This site asks a binder to satisfy charge and bury hydrocarbon side by side. The target, an LtfC/p132/Gp6 beta-sandwich domain-containing protein from an unclassified Caudoviricetes phage, presents a helix that mixes aspartates with leucines, flanked by polar strand and loop residues. Covering the leucines risks stripping water from the carboxylates, which then need other partners.

Target: MKVSRAVTLGRRAGRLNLELETGAQFVDALQLQAGPNDPEGVTEGTPLDWPDGTESWIVVTNKASRAEQRWDSIILQSWMRWQVQSDLVDLVSREAWAELWIKYDGAEPILWAEGPVSWT

Starting nanobody: DVQLQASGGGSVQAGGSLRLSCVASQNLDNLLFMGWYRQVPGSQRERVALIGFGETKYAGSVEGRFTISRDNAKNSIYLQMNNLKPEDSAVYYCRAGNGRDYWGQGTQVTVSS

Predicted complex (target, then binder):
């Protein structure tokens, strides 16, 4: 009996739920952590520094107008952090789409995750 | 640097209308957003209206009475204020952002009962 596995070509972006609150700034962060045996010999969940020269940003697109905002992170050690003033948050439409982009030094940007904006 | 010049304030009776103007020293497409804020002495500055990214937003106390708009050809935004009330009396400031915050000089609005 032959068992074959389907192989998906190309990397698919992860799922992003960008949760916003009217009248509030957006403050959030992501930490890079070791996966299972990745890196080898490192306990899963151990914080890892982002490589030097890494950049990241969120693109928020208002669907009706197609206007975009770009929210750059500040990267320090293992953390990517955002702080976005409430005026900009409030100009995101109710039906907006978010994309998280990461660019390693010397490489093309990667769409890391994407998904809808939700409101609390 | 962006310079903003607000004008159009004045005195009106309750129920009246005024139109504020704010002229920017740069093309409005170079700005992320613009807005109107107001302040009564002894109080914090209050956001009245925002425009940007194809959206407009208003403070609840002015919604339905005030309209923000922009005219790219004149590098200007406007605040049309209808059905004015005495509690709308304040100094009105325009604001713009392009990564930095810029504020215009205030223009006084006084609404008499």
């Amino acid at each position: 009996m032959k068992v074959s596995r389907a192989v998906t070509l190309g990397r698919r972006a992860g799922r992003l739920n960008l949760e916003l609150e009217t009248g509030a700034q957006f403050v959030d962060a992501l930490q890079l952590q070791a996966g299972p045996n990745d890196p080898e010999g490192v306990t899963e969940g151990t914080p890892l520094d982002w490589p030097d020269g890494t950049e990241s940003w969120i693109v928020v697109t208002n669907k009706a107008s197609r206007a975009e905002q770009r929210w750059d992170s500040i990267i320090l050690q293992s953390w990517m952090r955002w702080q976005v003033q409430s005026d900009l948050v409030d100009l995101v439409s109710r039906e907006a789409w978010a994309e998280l982009w990461i660019k390693y030094d010397g490489a093309e940007p990667i769409l890391w995750a994407e998904g809808p904006v939700s409101w609390t | 640097d962006v310079q903003l010049q607000a004008s159009g304030g004045g005195s009106v009776q309750a129920g009246g209308s005024l139109r504020l103007s704010c002229v920017a020293s740069q093309n409005l497409d170079n700005l992320l957003f613009m807005g109107w804020y107001r302040q009564v002495p002894g109080s914090q500055r209050e956001r009245v209206a925002l425009i940007g990214f194809g959206e407009t937003k208003y403070a609840g106390s002015v919604e339905g009475r005030f309209t923000i708009s922009r005219d790219n050809a004149k590098n200007s935004i406007y605040l049309q204020m209808n059905n004015l009330k005495p509690e709308d009396s304040a100094v009105y400031y325009c604001r713009a952002g392009n990564g930095r915050d810029y504020w215009g000089q205030g223009t006084q609005v006084t609404v008499s009962s």

All structures and outcomes here come from computation, and none has been checked by experiment. Numbering runs sequentially along each chain, not by an antibody scheme, and mutations are always in the nanobody.

At the start, the nanobody's Y37, R47 and R95 converge on target D87, and R47 also pairs with target D90. F33 in CDR1 and L50 in CDR2 lie against the helix, while F53 reaches across to the neighboring strands. Each variant is built from and compared with the working design, the best so far.

## Variant 1

G52F, F53L and E55S together are predicted to be severely deleterious. The original F53 spans target E68, Q69, L88 and L91, while G52 and E55 border target L91. The variant cannot be docked reliably, so its contacts are unknown. Crowding at 52 and loss of the ring at 53 are both plausible causes.

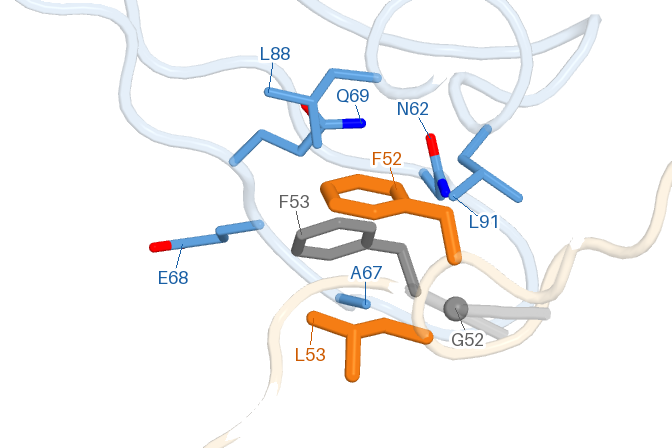
F53L and G52F overlaid on the earlier pose near target Q69, L88 and L91, with old side chains gray, new ones orange and target residues blue. Dashes in these pictures mark polar contacts in a single prediction; the text follows the consensus of the predictions, so the two can differ.

## Variant 2

Combining F53Y, G54N and R95H is computed to be highly unfavorable, and no dependable complex emerges. Histidine is shorter than arginine and mostly uncharged, so it probably cannot keep the CDR3 salt bridge to target D87. The CDR2 mutations cannot be judged separately.

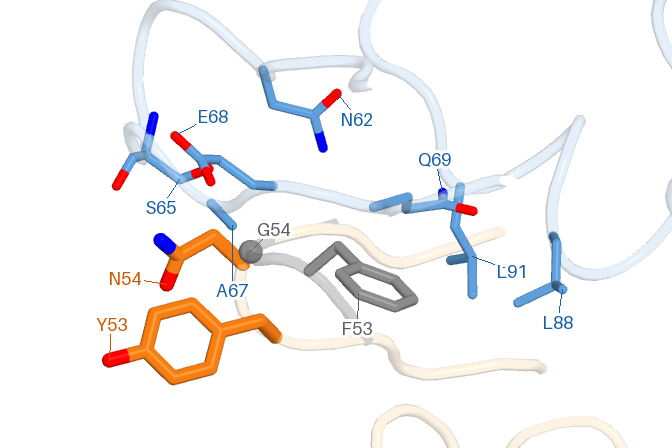
F53Y and G54N laid onto the earlier pose, near target N62, S65 and Q69.

## Variant 3

With F53N, E55I and D101N, the nanobody underperforms badly in silico. D101 only grazes target Q85, whereas F53 covers a broad surface that a small amide is unlikely to replace. That is an inference, since the binding mode becomes uncertain.

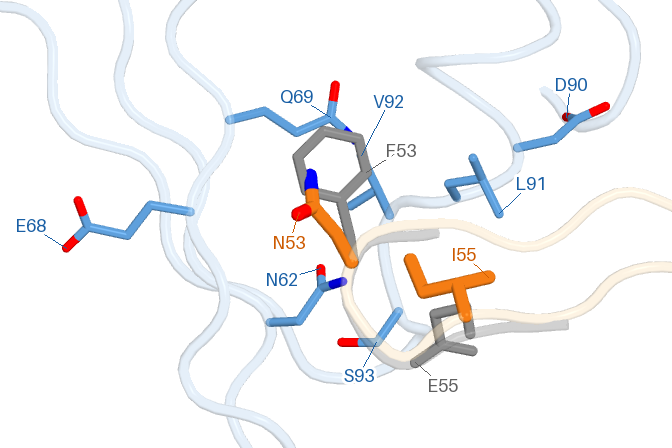
F53N and E55I superposed on the earlier pose, beside target Q69, L91 and S93.

## Variant 4

F33H with E55P is predicted to be very harmful, leaving no trustworthy placement. F33 sits against target D87, L88 and L91, where histidine would offer a more polar face to the leucines. Proline may also distort CDR2 where E55 meets target L91 and S93.

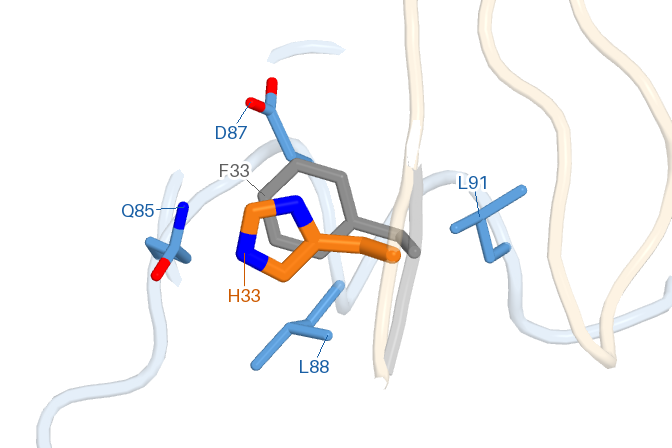
F33H on the earlier pose, with target D87, L88 and L91.

## Variant 5

L31F, F53Y and G97F are predicted to be beneficial, and this becomes the working design. Y53 keeps the hydrogen bonds involving backbone with target N62 and S65, and extends the ring's reach to target A67. F97 brushes target Q85 and L88, which glycine did not reach, and R95 gains a hydrogen bond to that glutamine. Position 31 makes no persistent contact either way.

The gain may reflect fuller coverage at the edges, though no single mutation can claim it. Tyrosine at 53 is evidently tolerable, which shifts suspicion in variant 2 toward G54N and R95H.

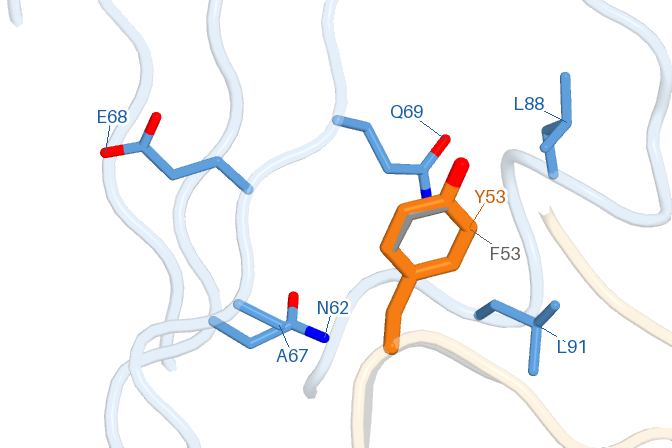
F53Y among target A67, E68, Q69 and L91.

## Variant 6

The pair G54L and F97I is computed to be strongly unfavorable. Both original residues touch the target only lightly, G54 at S65 and A67 and F97 at Q85 and L88, so contacts hardly explain why docking becomes unreliable. The loop may need glycine's backbone freedom at 54.

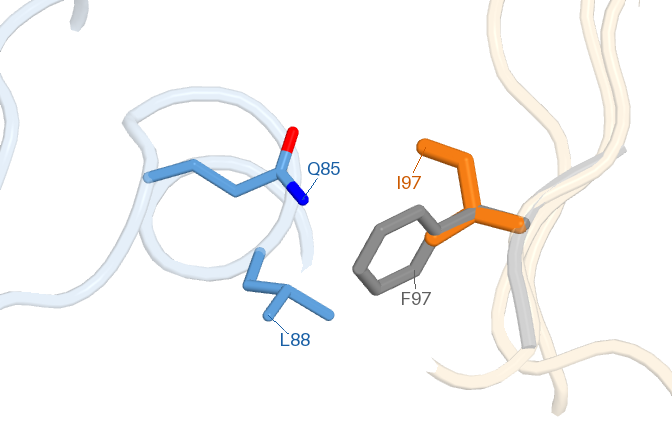
F97I overlaid on the earlier pose, near target Q85 and L88.

## Variant 7

E55Q plus R95P underperforms by a wide margin in silico, with no credible pose. Glutamine preserves the shape that lies against target L91 and S93. Proline, however, can supply neither the salt bridge to target D87 nor the hydrogen bond to target Q85, making it the likelier cause.

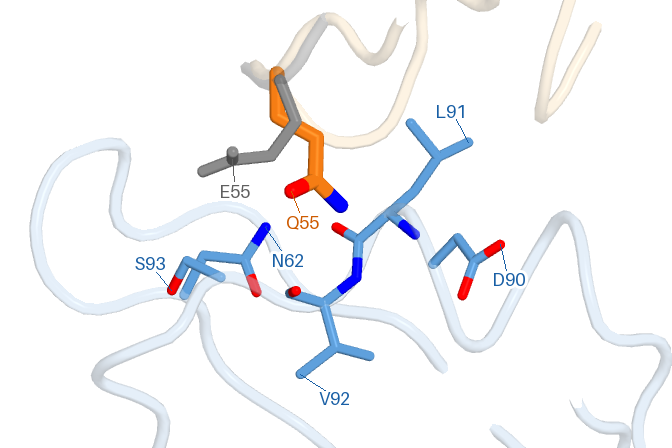
E55Q placed on the earlier pose, beside target L91 and S93.

## Variant 8

L32Q and K57V outperform the working design in silico, and both are carried forward. Valine trades lysine's hydrogen bond to the backbone of target D90 for close contact with that residue, and Q32 now skims target L88. R47 loses its packing against target D90 but keeps the salt bridge, while Y53 draws away from target L88.

These contacts do not clearly explain the gain. A compact valine may be cheaper to immobilize than a flexible lysine.

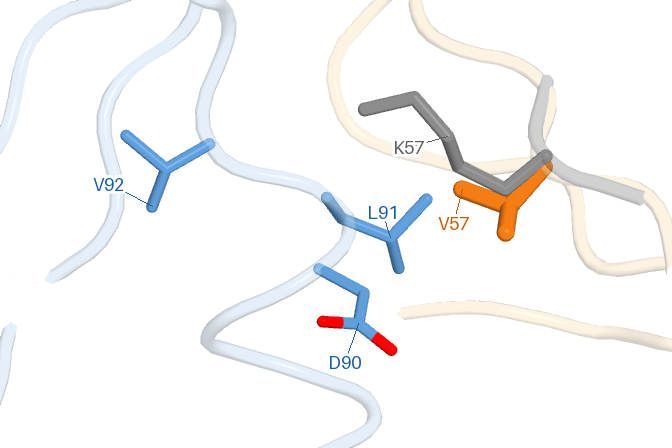
K57V beside target D90, L91 and V92.

## Variant 9

Introducing G52I and G54V is predicted to be strongly deleterious. The glycines pass near target L91 and target S65 and A67, respectively, and without them the complex cannot be modelled with confidence. Beta-branched residues restrict the backbone and add bulk, which this CDR2 turn probably cannot absorb.

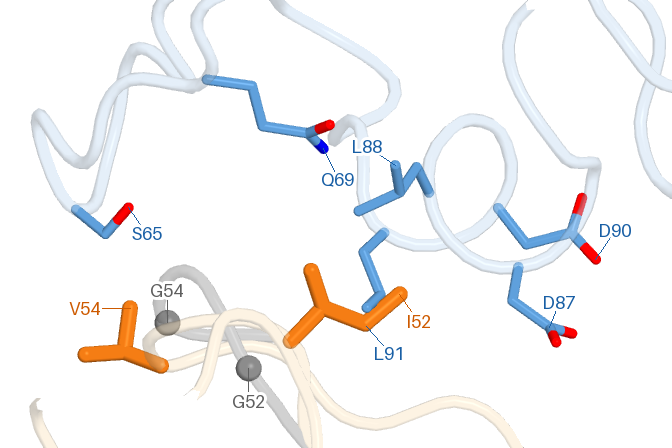
G52I and G54V on the earlier pose, with target S65, Q69 and L91.

## Variant 10

E55S with F97W is predicted to be harmful. Serine makes hydrogen bonds to target N62 and the backbone of target L91, but gives up contact with target S93. Tryptophan rests against target Q85 just as phenylalanine does, reaching nothing new. The added hydrogen bonds may merely replace those to water.

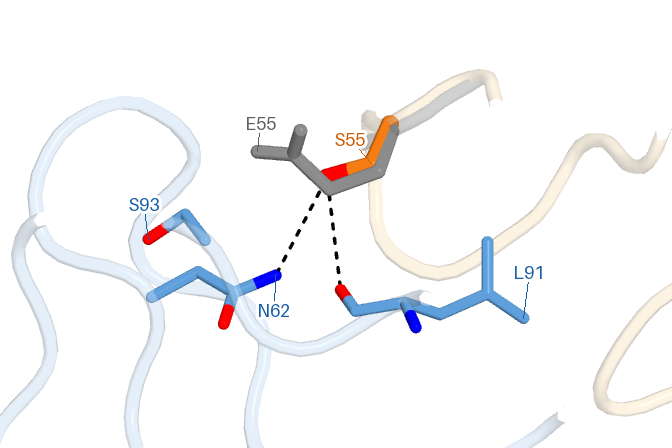
E55S with target N62, L91 and S93.

## Variant 11

For I51V and R95Y, the computed effect is sharply unfavorable, and the nanobody finds no settled position. I51 has only a glancing contact with target L91, and valine is a modest trim. Tyrosine removes a positive charge next to target D87, echoing the other replacements of R95.

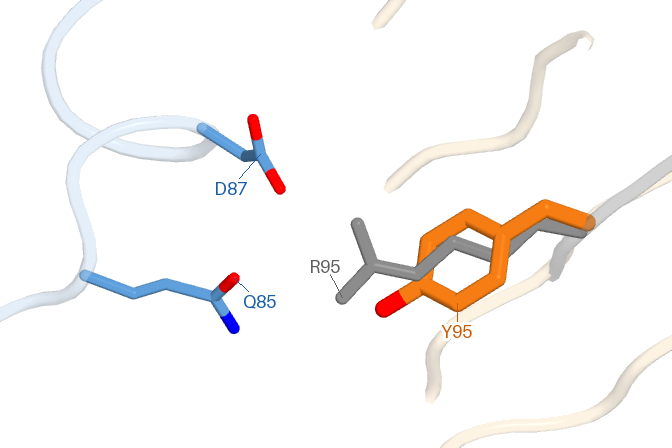
R95Y superposed on the earlier pose, by target Q85 and D87.

## Variant 12

F33L and Y53H underperform in silico. Leucine retains target L88 and L91 but loses target Q85 and D87. Histidine only grazes target A67 and E68, without the hydrogen bonds to target N62 and S65, which E55 takes over. F97 gains contact with target L88, but L50 releases target L91 and E55 releases target S93. The rearrangement apparently fails to compensate for the smaller side chains.

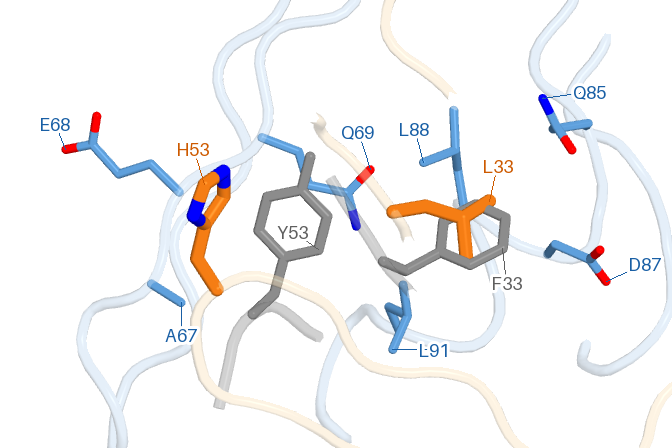
Y53H and F33L, with target A67, E68, D87, L88 and L91.

## Variant 13

The combination of F33I and F97Y is predicted to be deleterious. Like leucine, isoleucine holds the target leucines but lets go of target Q85 and D87. Y97 adds a hydrogen bond to target Q85 and contact with target L88, and V57 reaches target L91. That the variant still falls short suggests a broad, flat ring matters at 33.

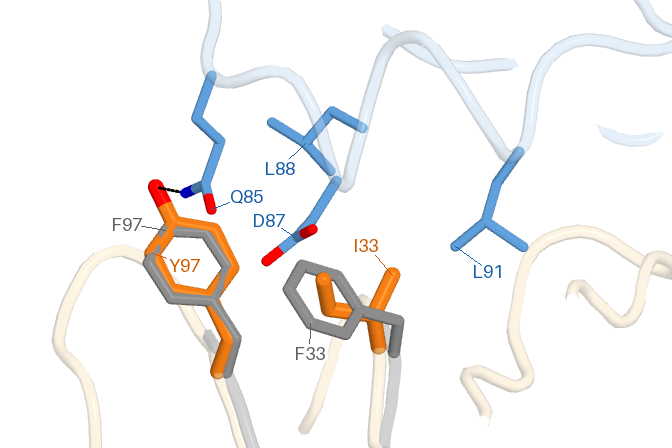
F33I and F97Y against target Q85, D87, L88 and L91.

## Variant 14

Together, F33Y, L50N and Y53F are computed to be unfavorable. Y33 hydrogen-bonds to target Q85 and D87. N50 also bonds to target D87, but abandons leucine's contact with target L91. F53 keeps the tyrosine's contacts and regains target L88. Since the aspartate already has partners, extra donors probably offer little in exchange for hydrophobic cover.

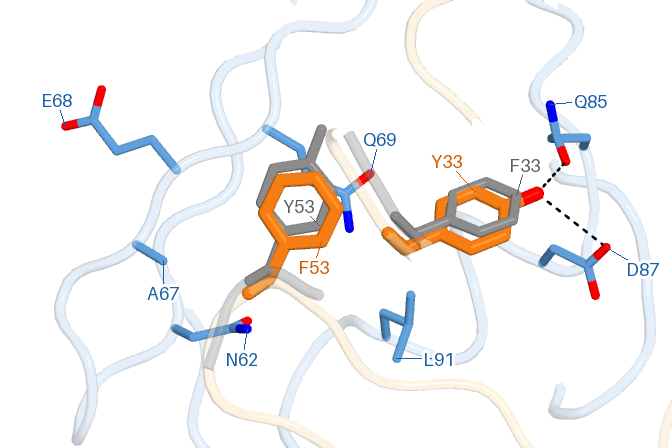
Y53F and F33Y near target Q69, Q85, D87 and L91.

## Variant 15

L50R with Y53W is predicted to be highly harmful, and yields no reliable binding mode. Arginine might seem suited to target D87, but it would put charge against target L91 and near the nanobody's own arginines. Tryptophan may be too large for the space that tyrosine fills.

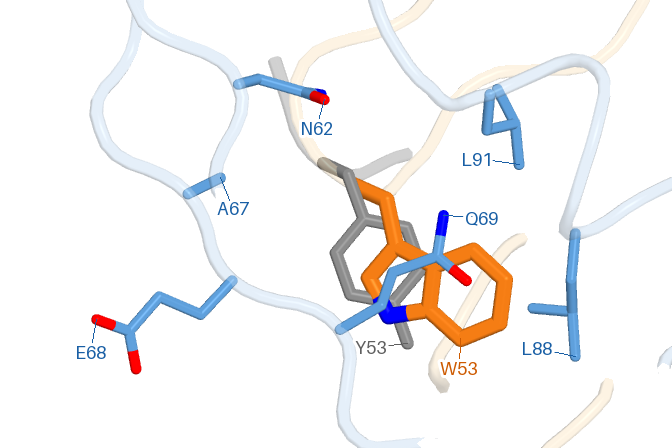
Y53W laid onto the earlier pose, among target A67, E68, Q69 and L91.

## Variant 16

G54S and R95H underperform drastically in silico, leaving the pose undetermined. As in variant 2, the glycine near target S65 and the arginine paired with target D87 are replaced together. Either loss could suffice, as each position is also changed without the other in variants that fare as poorly.

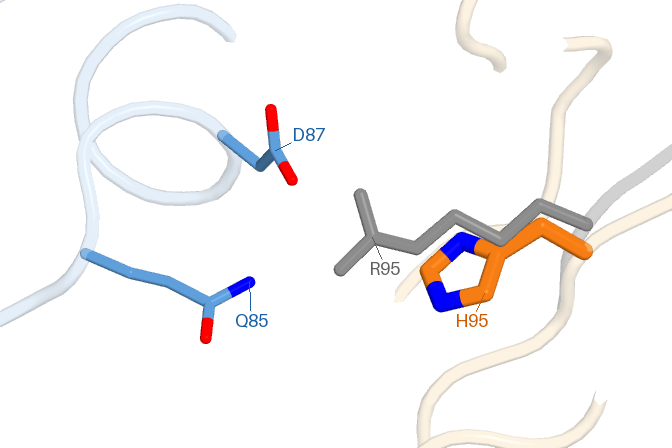
R95H with target Q85 and D87.

## Variant 17

Pairing F33Y with G52L is computed to be markedly unfavorable, with no convincing complex. Y33 is compatible with a defined interface in variant 14, so G52L is the stronger suspect. There may be no room for a large side chain this close to target L91.

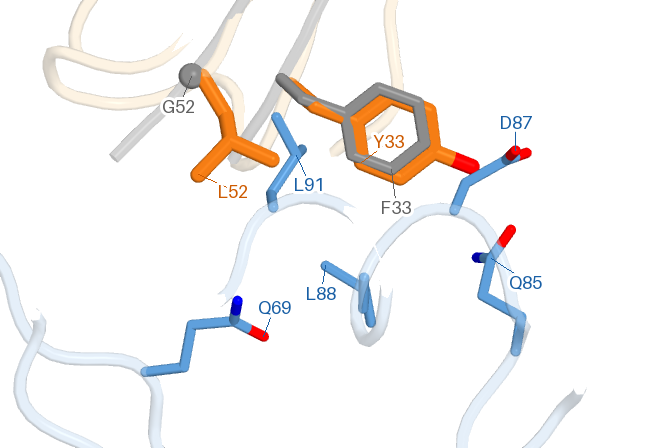
F33Y and G52L overlaid on the earlier pose, near target D87, L88 and L91.

## Variant 18

I51P and E55D are predicted to be severely deleterious, and the docking is again uncertain. Proline removes a backbone amide hydrogen at the base of CDR2 and could deform the loop. Aspartate keeps the charge at 55 but shortens the chain lying along target L91 and S93.

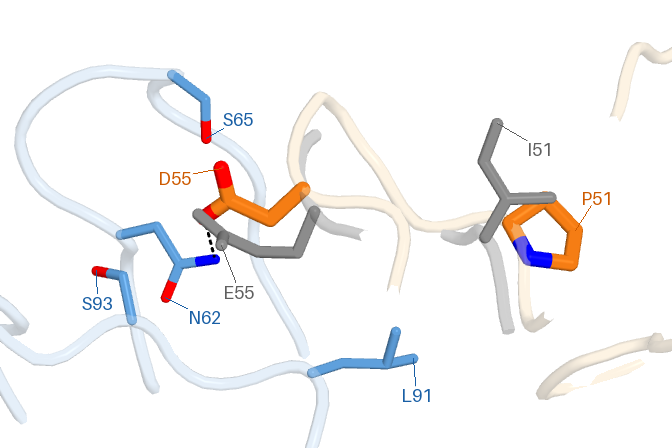
E55D and I51P, with target N62, S65, L91 and S93.

## What the target favors

The best design overall is variant 8, carrying L31F, L32Q, F53Y, K57V and G97F. It far outperforms the starting nanobody in silico, and its interface is predicted with confidence.

Final sequence: DVQLQASGGGSVQAGGSLRLSCVASQNLDNFQFMGWYRQVPGSQRERVALIGYGETVYAGSVEGRFTISRDNAKNSIYLQMNNLKPEDSAVYYCRAFNGRDYWGQGTQVTVSS

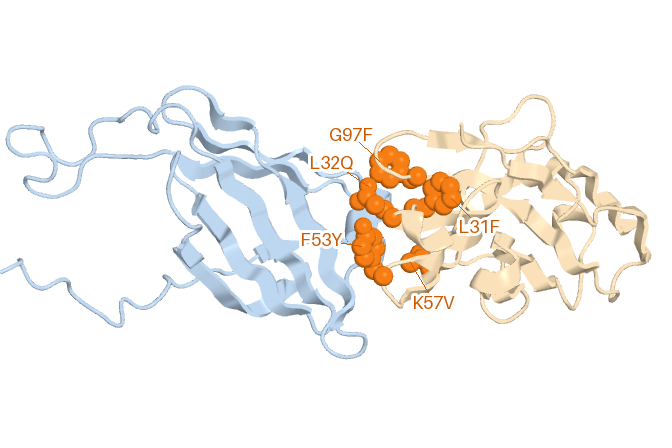
The final complex, with the target pale blue, the nanobody pale orange and side chains that differ from the start as orange spheres.

The predictions favor long, positively charged side chains at the target's aspartates: R47 for D87 and D90, and R95 for D87 and neighboring Q85, supported by the hydroxyl of Y37. Every variant lacking R95 fares far worse, while R47 and Y37 go untested.

Around the target's leucines, they favor phenylalanine at 33 and leucine at 50, with a six-membered aromatic ring at 53 bridging from target L91 to the strands. Tyrosine fills that role in the best design. At the rim, the favored combination has E55 along target L91 and S93, compact V57 against target D90, and F97 against target Q85.

The predictions argue against replacing G52 or G54, putting proline in CDR2, shrinking the rings at 33 and 53, or trading hydrophobic coverage for additional hydrogen bonds. Because every variant combines mutations, these preferences are inferences from recurring patterns.